# Designing a nanobody against a xylose isomerase-like TIM barrel protein

The target is a xylose isomerase-like TIM barrel protein from Actinomycetes, or possibly one domain of it. Its site combines a helical face, neighbouring strands and a proline-rich loop.

Target sequence: MDRLVVALEGNPTTSILSAMRASAERLAGRRGWVIDPPRFLDQSDASGARWVGFGLQLYTALPPWGDEIDPGVDRAHLEEVKELAGEVCRLSEEHGVSFQVEFAGELVGMVERGRMDSGLEDTLIGEWERTLNHAKRRH

Starting nanobody: QVQLQESGGGLVQAGGSLRLSCAASGNTFIIDVMGWYRQAPGKEREFVAGIRYALKKYADSVKGRFTISRDNAKNTVYLQMNSLKPEDTAVYYCAAFDVDDGPEYWGQGTQVTVSS

The two are predicted to dock like this:
Amino acid sequence: MDRLVVALEGNPTTSILSAMRASAERLAGRRGWVIDPPRFLDQSDASGARWVGFGLQLYTALPPWGDEIDPGVDRAHLEEVKELAGEVCRLSEEHGVSFQVEFAGELVGMVERGRMDSGLEDTLIGEWERTLNHAKRRH
Amino acid sequence: QVQLQESGGGLVQAGGSLRLSCAASGNTFIIDVMGWYRQAPGKEREFVAGIRYALKKYADSVKGRFTISRDNAKNTVYLQMNSLKPEDTAVYYCAAFDVDDGPEYWGQGTQVTVSS
């Protein structure tokens, strides 16, 4: 298991912190989550700098943890990522904030002014959906 | 039937750079995950880097120095290796996985030798 991380840029206000906590509660109630619902996190990184964001646990099928994942689980994770991304876009628009999306310490993409960049929309979500469609054709 | 062909290995001095390529051919529609492993003499094969969509993962020993990337139109994965060290000397293997059926495909390997 690995965690997709959505980090708030800049210093948080009380307003965005309250909104993010409410978003985590709302997301948890909206569906069944494969592992856990997105968690609101407010912590210090190794350098002591404050980190505020969401964490979503995924089975990603990346080595060395193995290459096998049930297609139904993989589809469910794609929908979980889309739902979290949609809520993050809403927060970004309403509060005028940006988020960085990371996986295993690597930047995946950004949400700015209510919109996903091409790394999130096309490369992460779009390619994931295409891969699931091609897997069905193999059978 | 997927075939993997590595290229770009060679001899380089410490601190230098190399770019490995791995081209997939055949029934490439079944490939979801691609990655790099390496094996030094007398050691077990170890994970180096993997890629699926925009998601990338690296072994700790290469993080910050190596970059994996993928050209889906060409079914090719790359490993950009910077700041090479003698301990990076190994045979580098390309690997491909189908996440829902589980078959593995491996290339024949390409030698990377880093001299001091």

The binder's 116 residues are numbered sequentially, not by an antibody scheme. However plausible they seem, all structures and binding effects here are computed, not measured. Each round edits the reference, meaning the best design so far.

## Round 1: Y53L

Problem: Binder Y53, in CDR2, rests against target L124, E127, W128 and T131. Explain what Y53L does to binding.

Solution: It greatly impairs predicted binding, and no reliable pose emerges. Leucine probably cannot cover this helical patch as tyrosine's flat ring does.

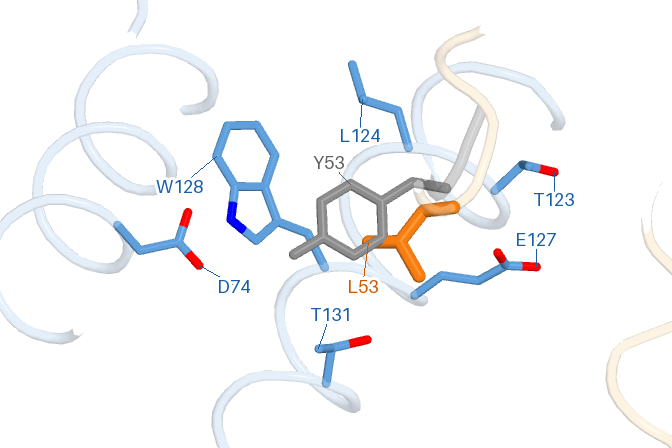
Y53L laid onto the reference pose near target L124, E127 and W128, with the old side chain gray, the new one orange and target residues blue. Throughout, dashed lines are the polar contacts of just the one model drawn; the text goes by what most predictions agree on, which may be fewer bonds.

## Round 2: R52K and G102Y

Problem: Binder R52 forms a salt bridge with target D74, touches L62 and hydrogen-bonds to the T60 backbone. Binder G102, in CDR3, grazes target E68. Evaluate R52K with G102Y against the reference.

Solution: The pair probably underperforms it by far, and its placement is uncertain. Lysine may be unable to reproduce arginine's branched hydrogen bonding, but either edit could be responsible.

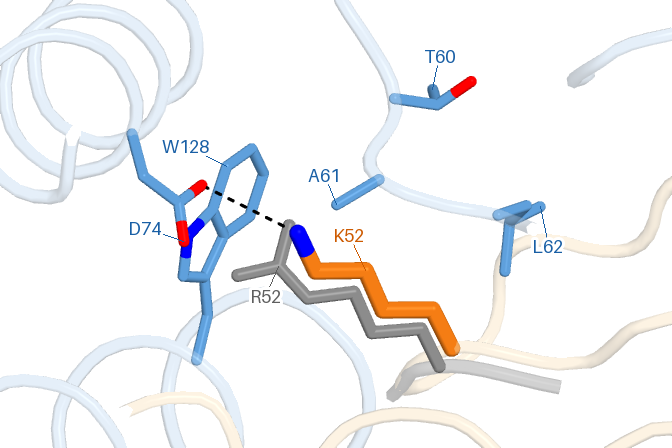
R52K beside target T60, L62 and D74.

## Round 3: Y53M

Problem: Y53M puts a flexible chain where the binder's ring meets target L124, E127, W128 and T131. Is it predicted to strengthen or weaken binding?

Solution: It is predicted to weaken it sharply, leaving no dependable pose. As with leucine, being hydrophobic seems insufficient without tyrosine's shape.

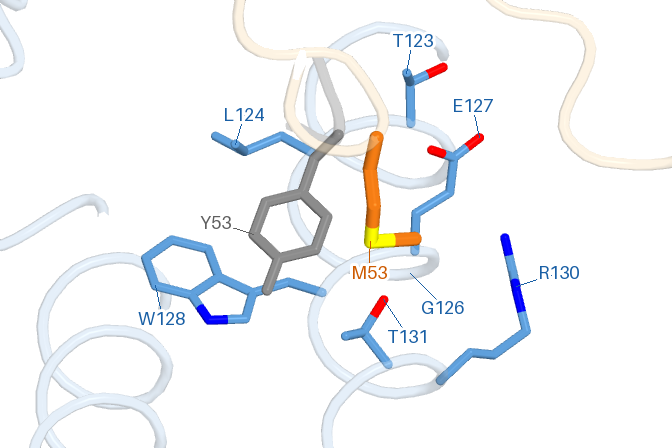
Y53M laid onto the reference pose near target L124, W128 and T131.

## Round 4: I30T

Problem: Binder I30, in CDR1, only brushes target R138. What is the expected affinity change for I30T?

Solution: An increase is expected, and I30T enters the reference. T30 settles against target H134, A135 and R138, although binder D101 now approaches the like-charged target E68. A smaller, polar side chain plausibly suits this partly polar helix end.

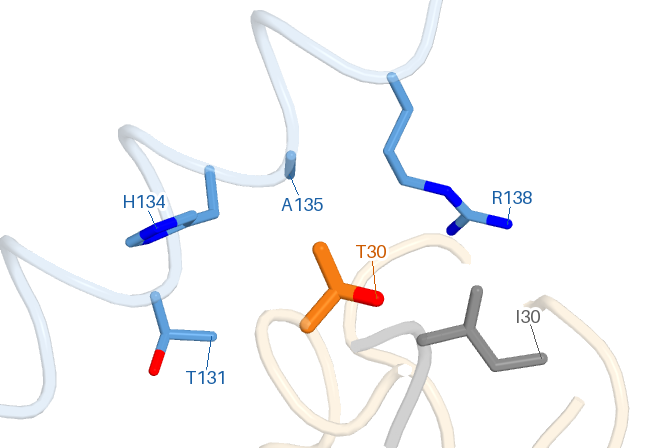
I30T beside target H134, A135 and R138.

## Round 5: Y53L and L55M

Problem: Binder Y53 lies along the target helix around W128, and binder L55 touches target F103 and L124. Explain what Y53L with L55M does to binding.

Solution: The pair severely impairs modelled binding, with no convincing pose. Y53L was already damaging alone, so this says little about methionine except that it offers no rescue.

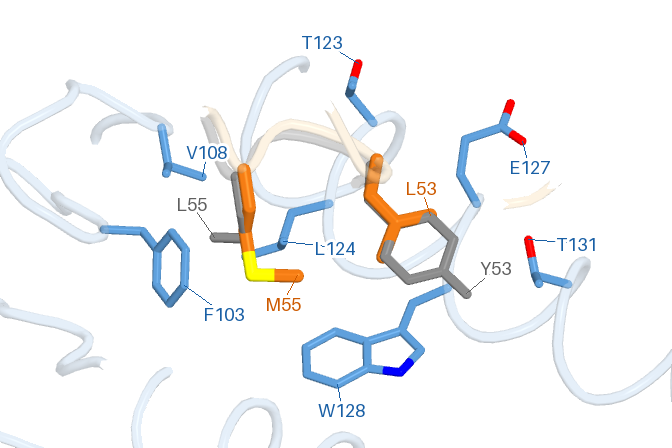
Y53L and L55M near target F103, L124 and W128.

## Round 6: L55Y

Problem: Binder L55, in CDR2, sits against the target's hydrophobic F103 and L124. Evaluate L55Y against the reference.

Solution: It probably falls far short, and the binder cannot be placed with confidence. Tyrosine may be too long or too polar for this spot between strand and helix.

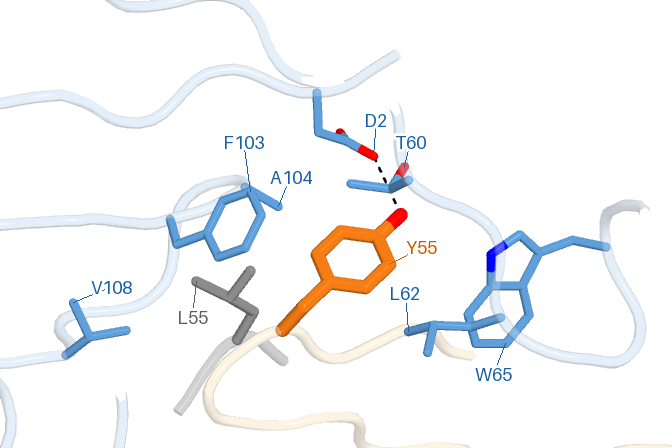
L55Y near target T60, F103 and V108.

## Round 7: V33W

Problem: Binder V33, in CDR1, lightly touches target A61, L62 and P63. Is V33W predicted to strengthen or weaken binding?

Solution: It is predicted to weaken it greatly, with no trustworthy pose. Light contact need not mean spare room, and the bulky indole probably crowds the target loop.

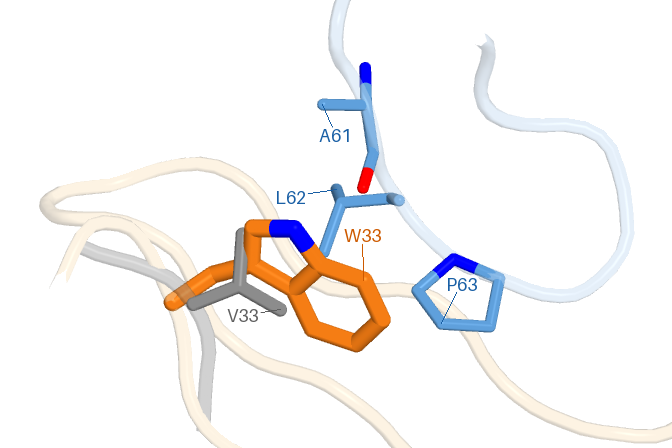
V33W laid onto the reference pose beside target A61, L62 and P63.

## Round 8: Y53W

Problem: Y53W enlarges the binder ring that meets target L124, E127, W128 and T131. What is the expected affinity change?

Solution: A large decrease is expected. W53 keeps target L124, E127 and W128 but loses T131. Binder D32 and V33 gain contact with target T131 and L62 respectively, while binder K57 leaves target F103. The patch apparently needs tyrosine's particular shape or hydroxyl, which leucine, methionine and tryptophan all lack.

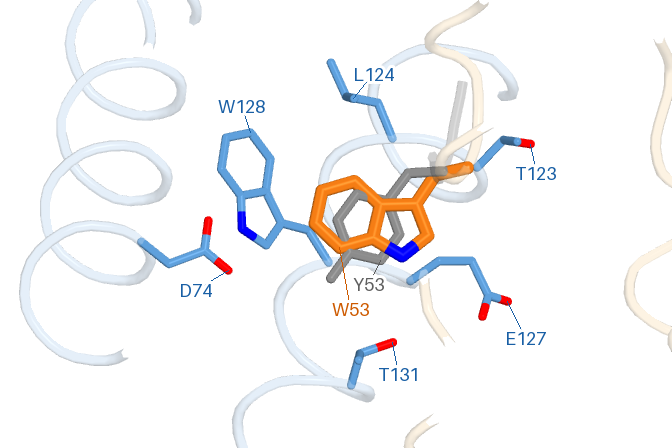
Y53W among target L124, E127, W128 and T131.

## Round 9: D101G

Problem: Binder D101, in CDR3, lies against target E68, which is also negative. Explain what D101G does to binding.

Solution: It strongly impairs predicted binding, and no reliable pose remains. The contacts do not explain this, since removing repulsion should help. Glycine may make CDR3 too flexible.

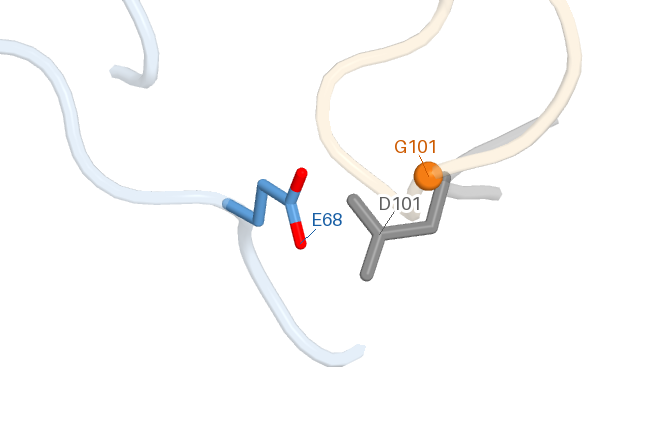
D101G laid onto the reference pose beside target E68.

## Round 10: F29D and V33I

Problem: Binder F29 leans on target H134, while binder V33 skims target A61, L62 and P63. Evaluate F29D with V33I against the reference.

Solution: The pair probably underperforms it by a wide margin. The binder adopts a different pose, with I33 on target W51 and D29 lacking a steady partner. Charge at 29 or added bulk at 33 could be the cause.

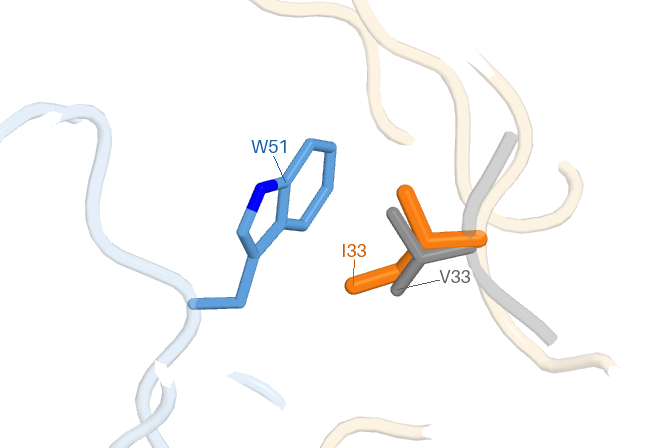
V33I near target W51, with the old binder laid onto the new pose.

## Round 11: I31L and L55Y

Problem: Binder I31 just reaches target T131, and binder L55 contacts target F103 and L124. Is I31L with L55Y predicted to strengthen or weaken binding?

Solution: The pair is predicted to weaken it severely, leaving the pose unresolved. L55Y did the same alone, so the effect of I31L is unknown.

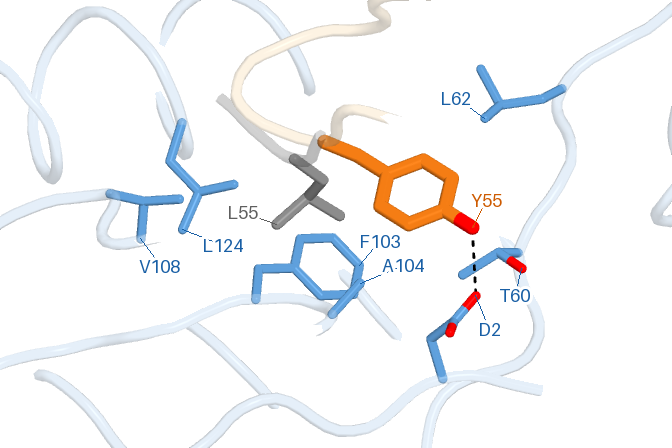
L55Y near target F103, V108 and L124.

## Round 12: D100E

Problem: Binder D100, in CDR3, has glancing contact with target P71, A135 and R138. What is the expected affinity change for D100E?

Solution: A decrease is expected. Yet E100 rests on target P71 and A135 and hydrogen-bonds to H139, so the contacts do not explain the loss. Immobilizing a longer side chain may cost more than it returns.

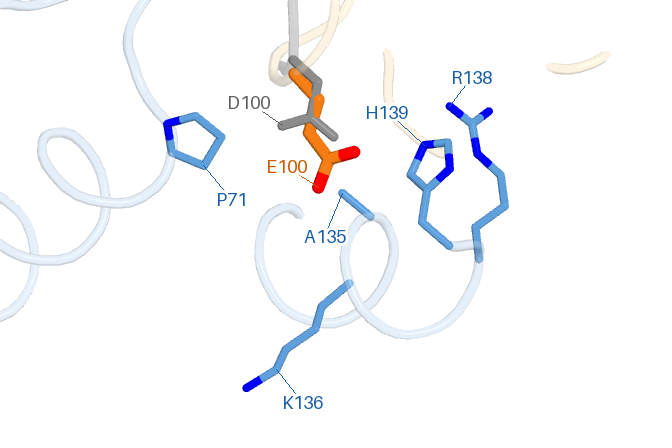
D100E beside target P71, A135 and H139.

## Round 13: K57Y

Problem: Binder K57, in CDR2, forms a salt bridge with target D2 and lies against L62, W65 and F103. Explain what K57Y does to binding.

Solution: It enhances predicted binding and joins I30T in the reference. Y57 gives up the salt bridge and rests on target W65 and A104. A ring probably suits these largely nonpolar surroundings better than a charge.

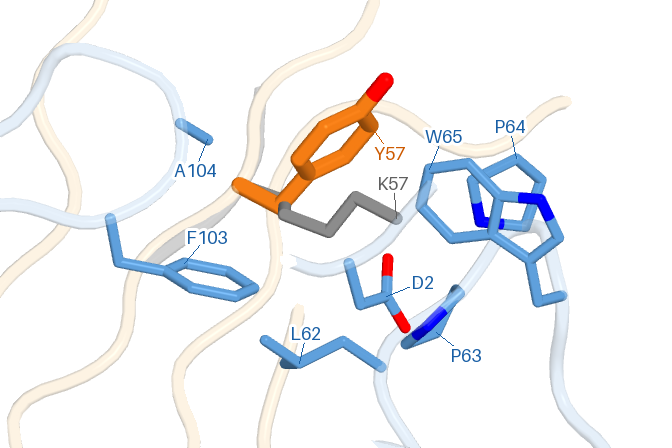
K57Y near target D2, W65, F103 and A104.

## Round 14: V33T and P103K

Problem: Binder V33 now touches target A61, while binder P103, in CDR3, has no lasting contact. Evaluate V33T with P103K against the reference.

Solution: The pair probably outperforms it, and both edits are carried forward. The pose shifts, and T33 hydrogen-bonds to the target P63 backbone and touches W65. Binder K103 finds no steady partner.

Elsewhere, binder Y37 gains a hydrogen bond to the target P64 backbone, and binder F47 moves from target P63 and P64 to W65. Binder L55 reaches target T60, while binder Y57 leaves target A104. Threonine, similar in size to valine, plausibly helps by offering the loop backbone a hydroxyl, but neither edit is tested alone.

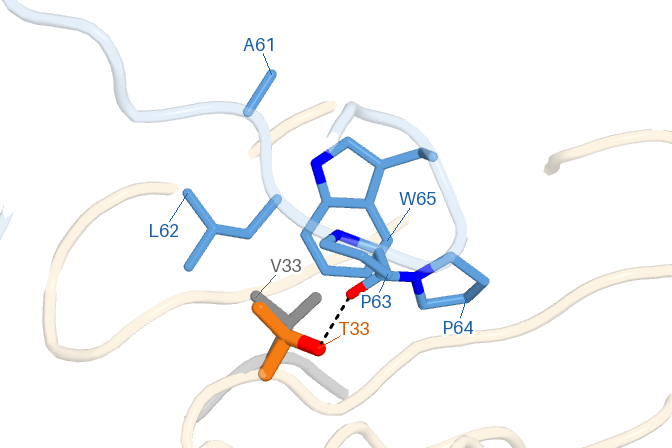
V33T beside target A61, P63 and W65.

## Round 15: G50F and Y57K

Problem: Binder G50, in CDR2, grazes target W65. Binder Y57 now hydrogen-bonds to the backbone and side chain of target T60 and nestles against T60, A61, W65 and F103. Is G50F with Y57K predicted to strengthen or weaken binding?

Solution: The pair is predicted to weaken it. F50 reaches target L62 and F103, K57 pairs with target D2 and touches A104, and packing grows elsewhere. However, binder T33 and Y37 lose their hydrogen bonds to the target loop, which may outweigh those gains.

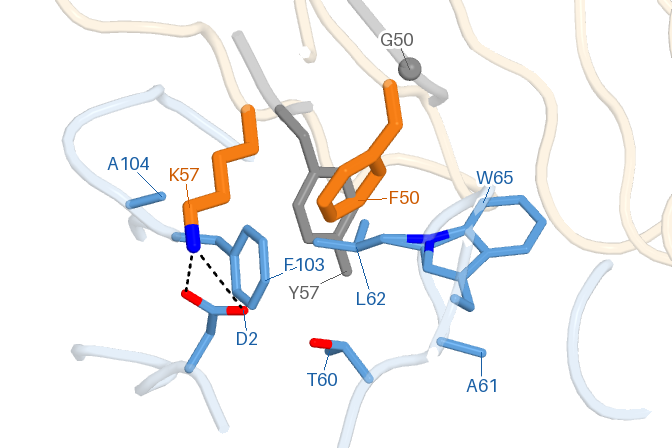
G50F and Y57K near target D2, L62, W65 and F103.

## Round 16: F29L and Y57K

Problem: The backbone of binder F29 now hydrogen-bonds to target R130, while binder Y57 engages target T60, A61, W65 and F103. What is the expected affinity change for F29L with Y57K?

Solution: A decrease is expected. L29 touches target H134, K57 forms a salt bridge with target D2, and binder L55 reaches target V108. Losing tyrosine's contacts may be the cost, though this pair cannot separate the edits.

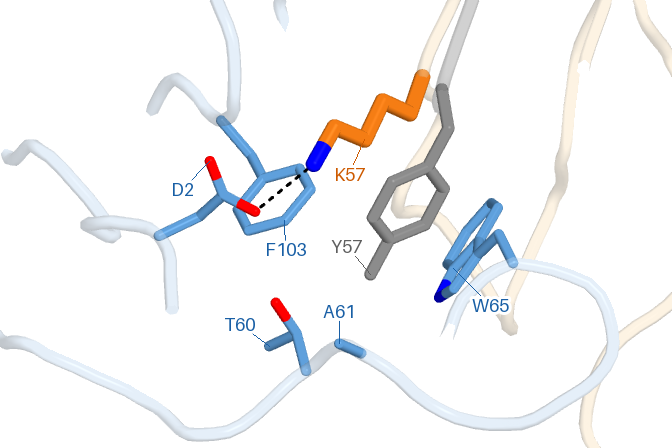
Y57K near target D2, T60 and W65.

## Round 17: Y57K

Problem: Binder Y57 hydrogen-bonds to target T60 and lies against A61, W65 and F103. Explain what Y57K alone does to binding.

Solution: It impairs computed binding. K57 holds no stable contact, and binder L55 loses target T60. This edit could therefore account for the losses in both preceding rounds. Lysine seems a poorer fit whether or not it reaches target D2.

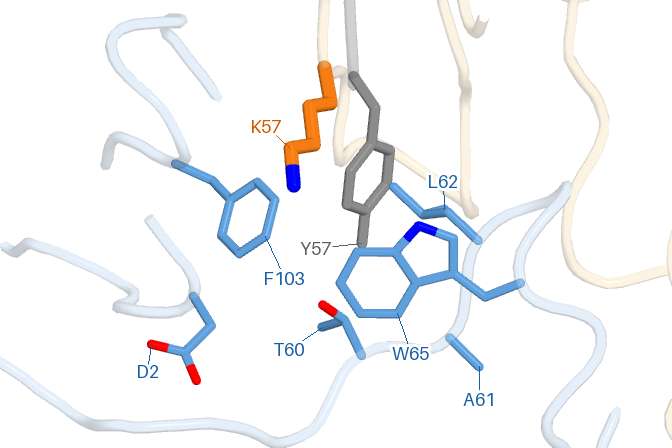
Y57K near target T60, W65 and F103.

## Round 18: F29L

Problem: Binder F29 hydrogen-bonds through its backbone to target R130. Evaluate F29L alone against the reference.

Solution: It probably matches the reference, which stays unchanged. L29 keeps the hydrogen bond, and binder R52 gains contact with target W128. A backbone interaction presumably has little need of the ring, which also points to Y57K as the cause in round 16.

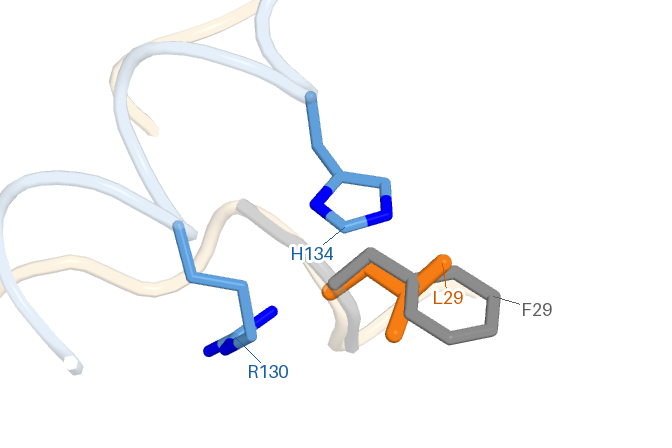
F29L beside target R130 and H134.

## The resulting design

The best design carries I30T, V33T, K57Y and P103K. It is predicted to bind far better than the start, with a confidently modelled interface.

Final sequence: QVQLQESGGGLVQAGGSLRLSCAASGNTFTIDTMGWYRQAPGKEREFVAGIRYALKYYADSVKGRFTISRDNAKNTVYLQMNSLKPEDTAVYYCAAFDVDDGKEYWGQGTQVTVSS

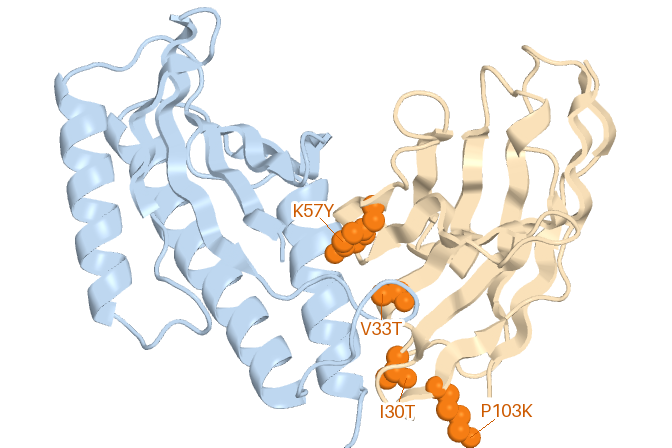
The whole final complex, with the target pale blue, the binder pale orange and side chains that differ from the start as orange spheres.

## What this target wants from a binder

The predictions favor an interface centred on CDR2. Binder position 53 needs tyrosine against the target helix, and leucine at 55 suits target F103 and L124. Tyrosine at 57 combines packing on target W65 with hydrogen bonds to T60. Arginine at 52 pairs with target D74 and seems worth keeping, though it is never changed alone.

Around that core, the predictions favor small polar side chains: threonine at 30 by the target's helix end, and probably threonine at 33, which grips the target loop's backbone alongside binder Y37. The contribution of binder K103 is unresolved, and position 29 accepts phenylalanine or leucine.

They argue against replacing binder Y53, placing large rings at 33 or 55, returning lysine to 57, lengthening D100 or putting glycine at 101. Extra contacts or a new salt bridge do not by themselves promise stronger predicted binding, which appears to depend more on each side chain fitting its place.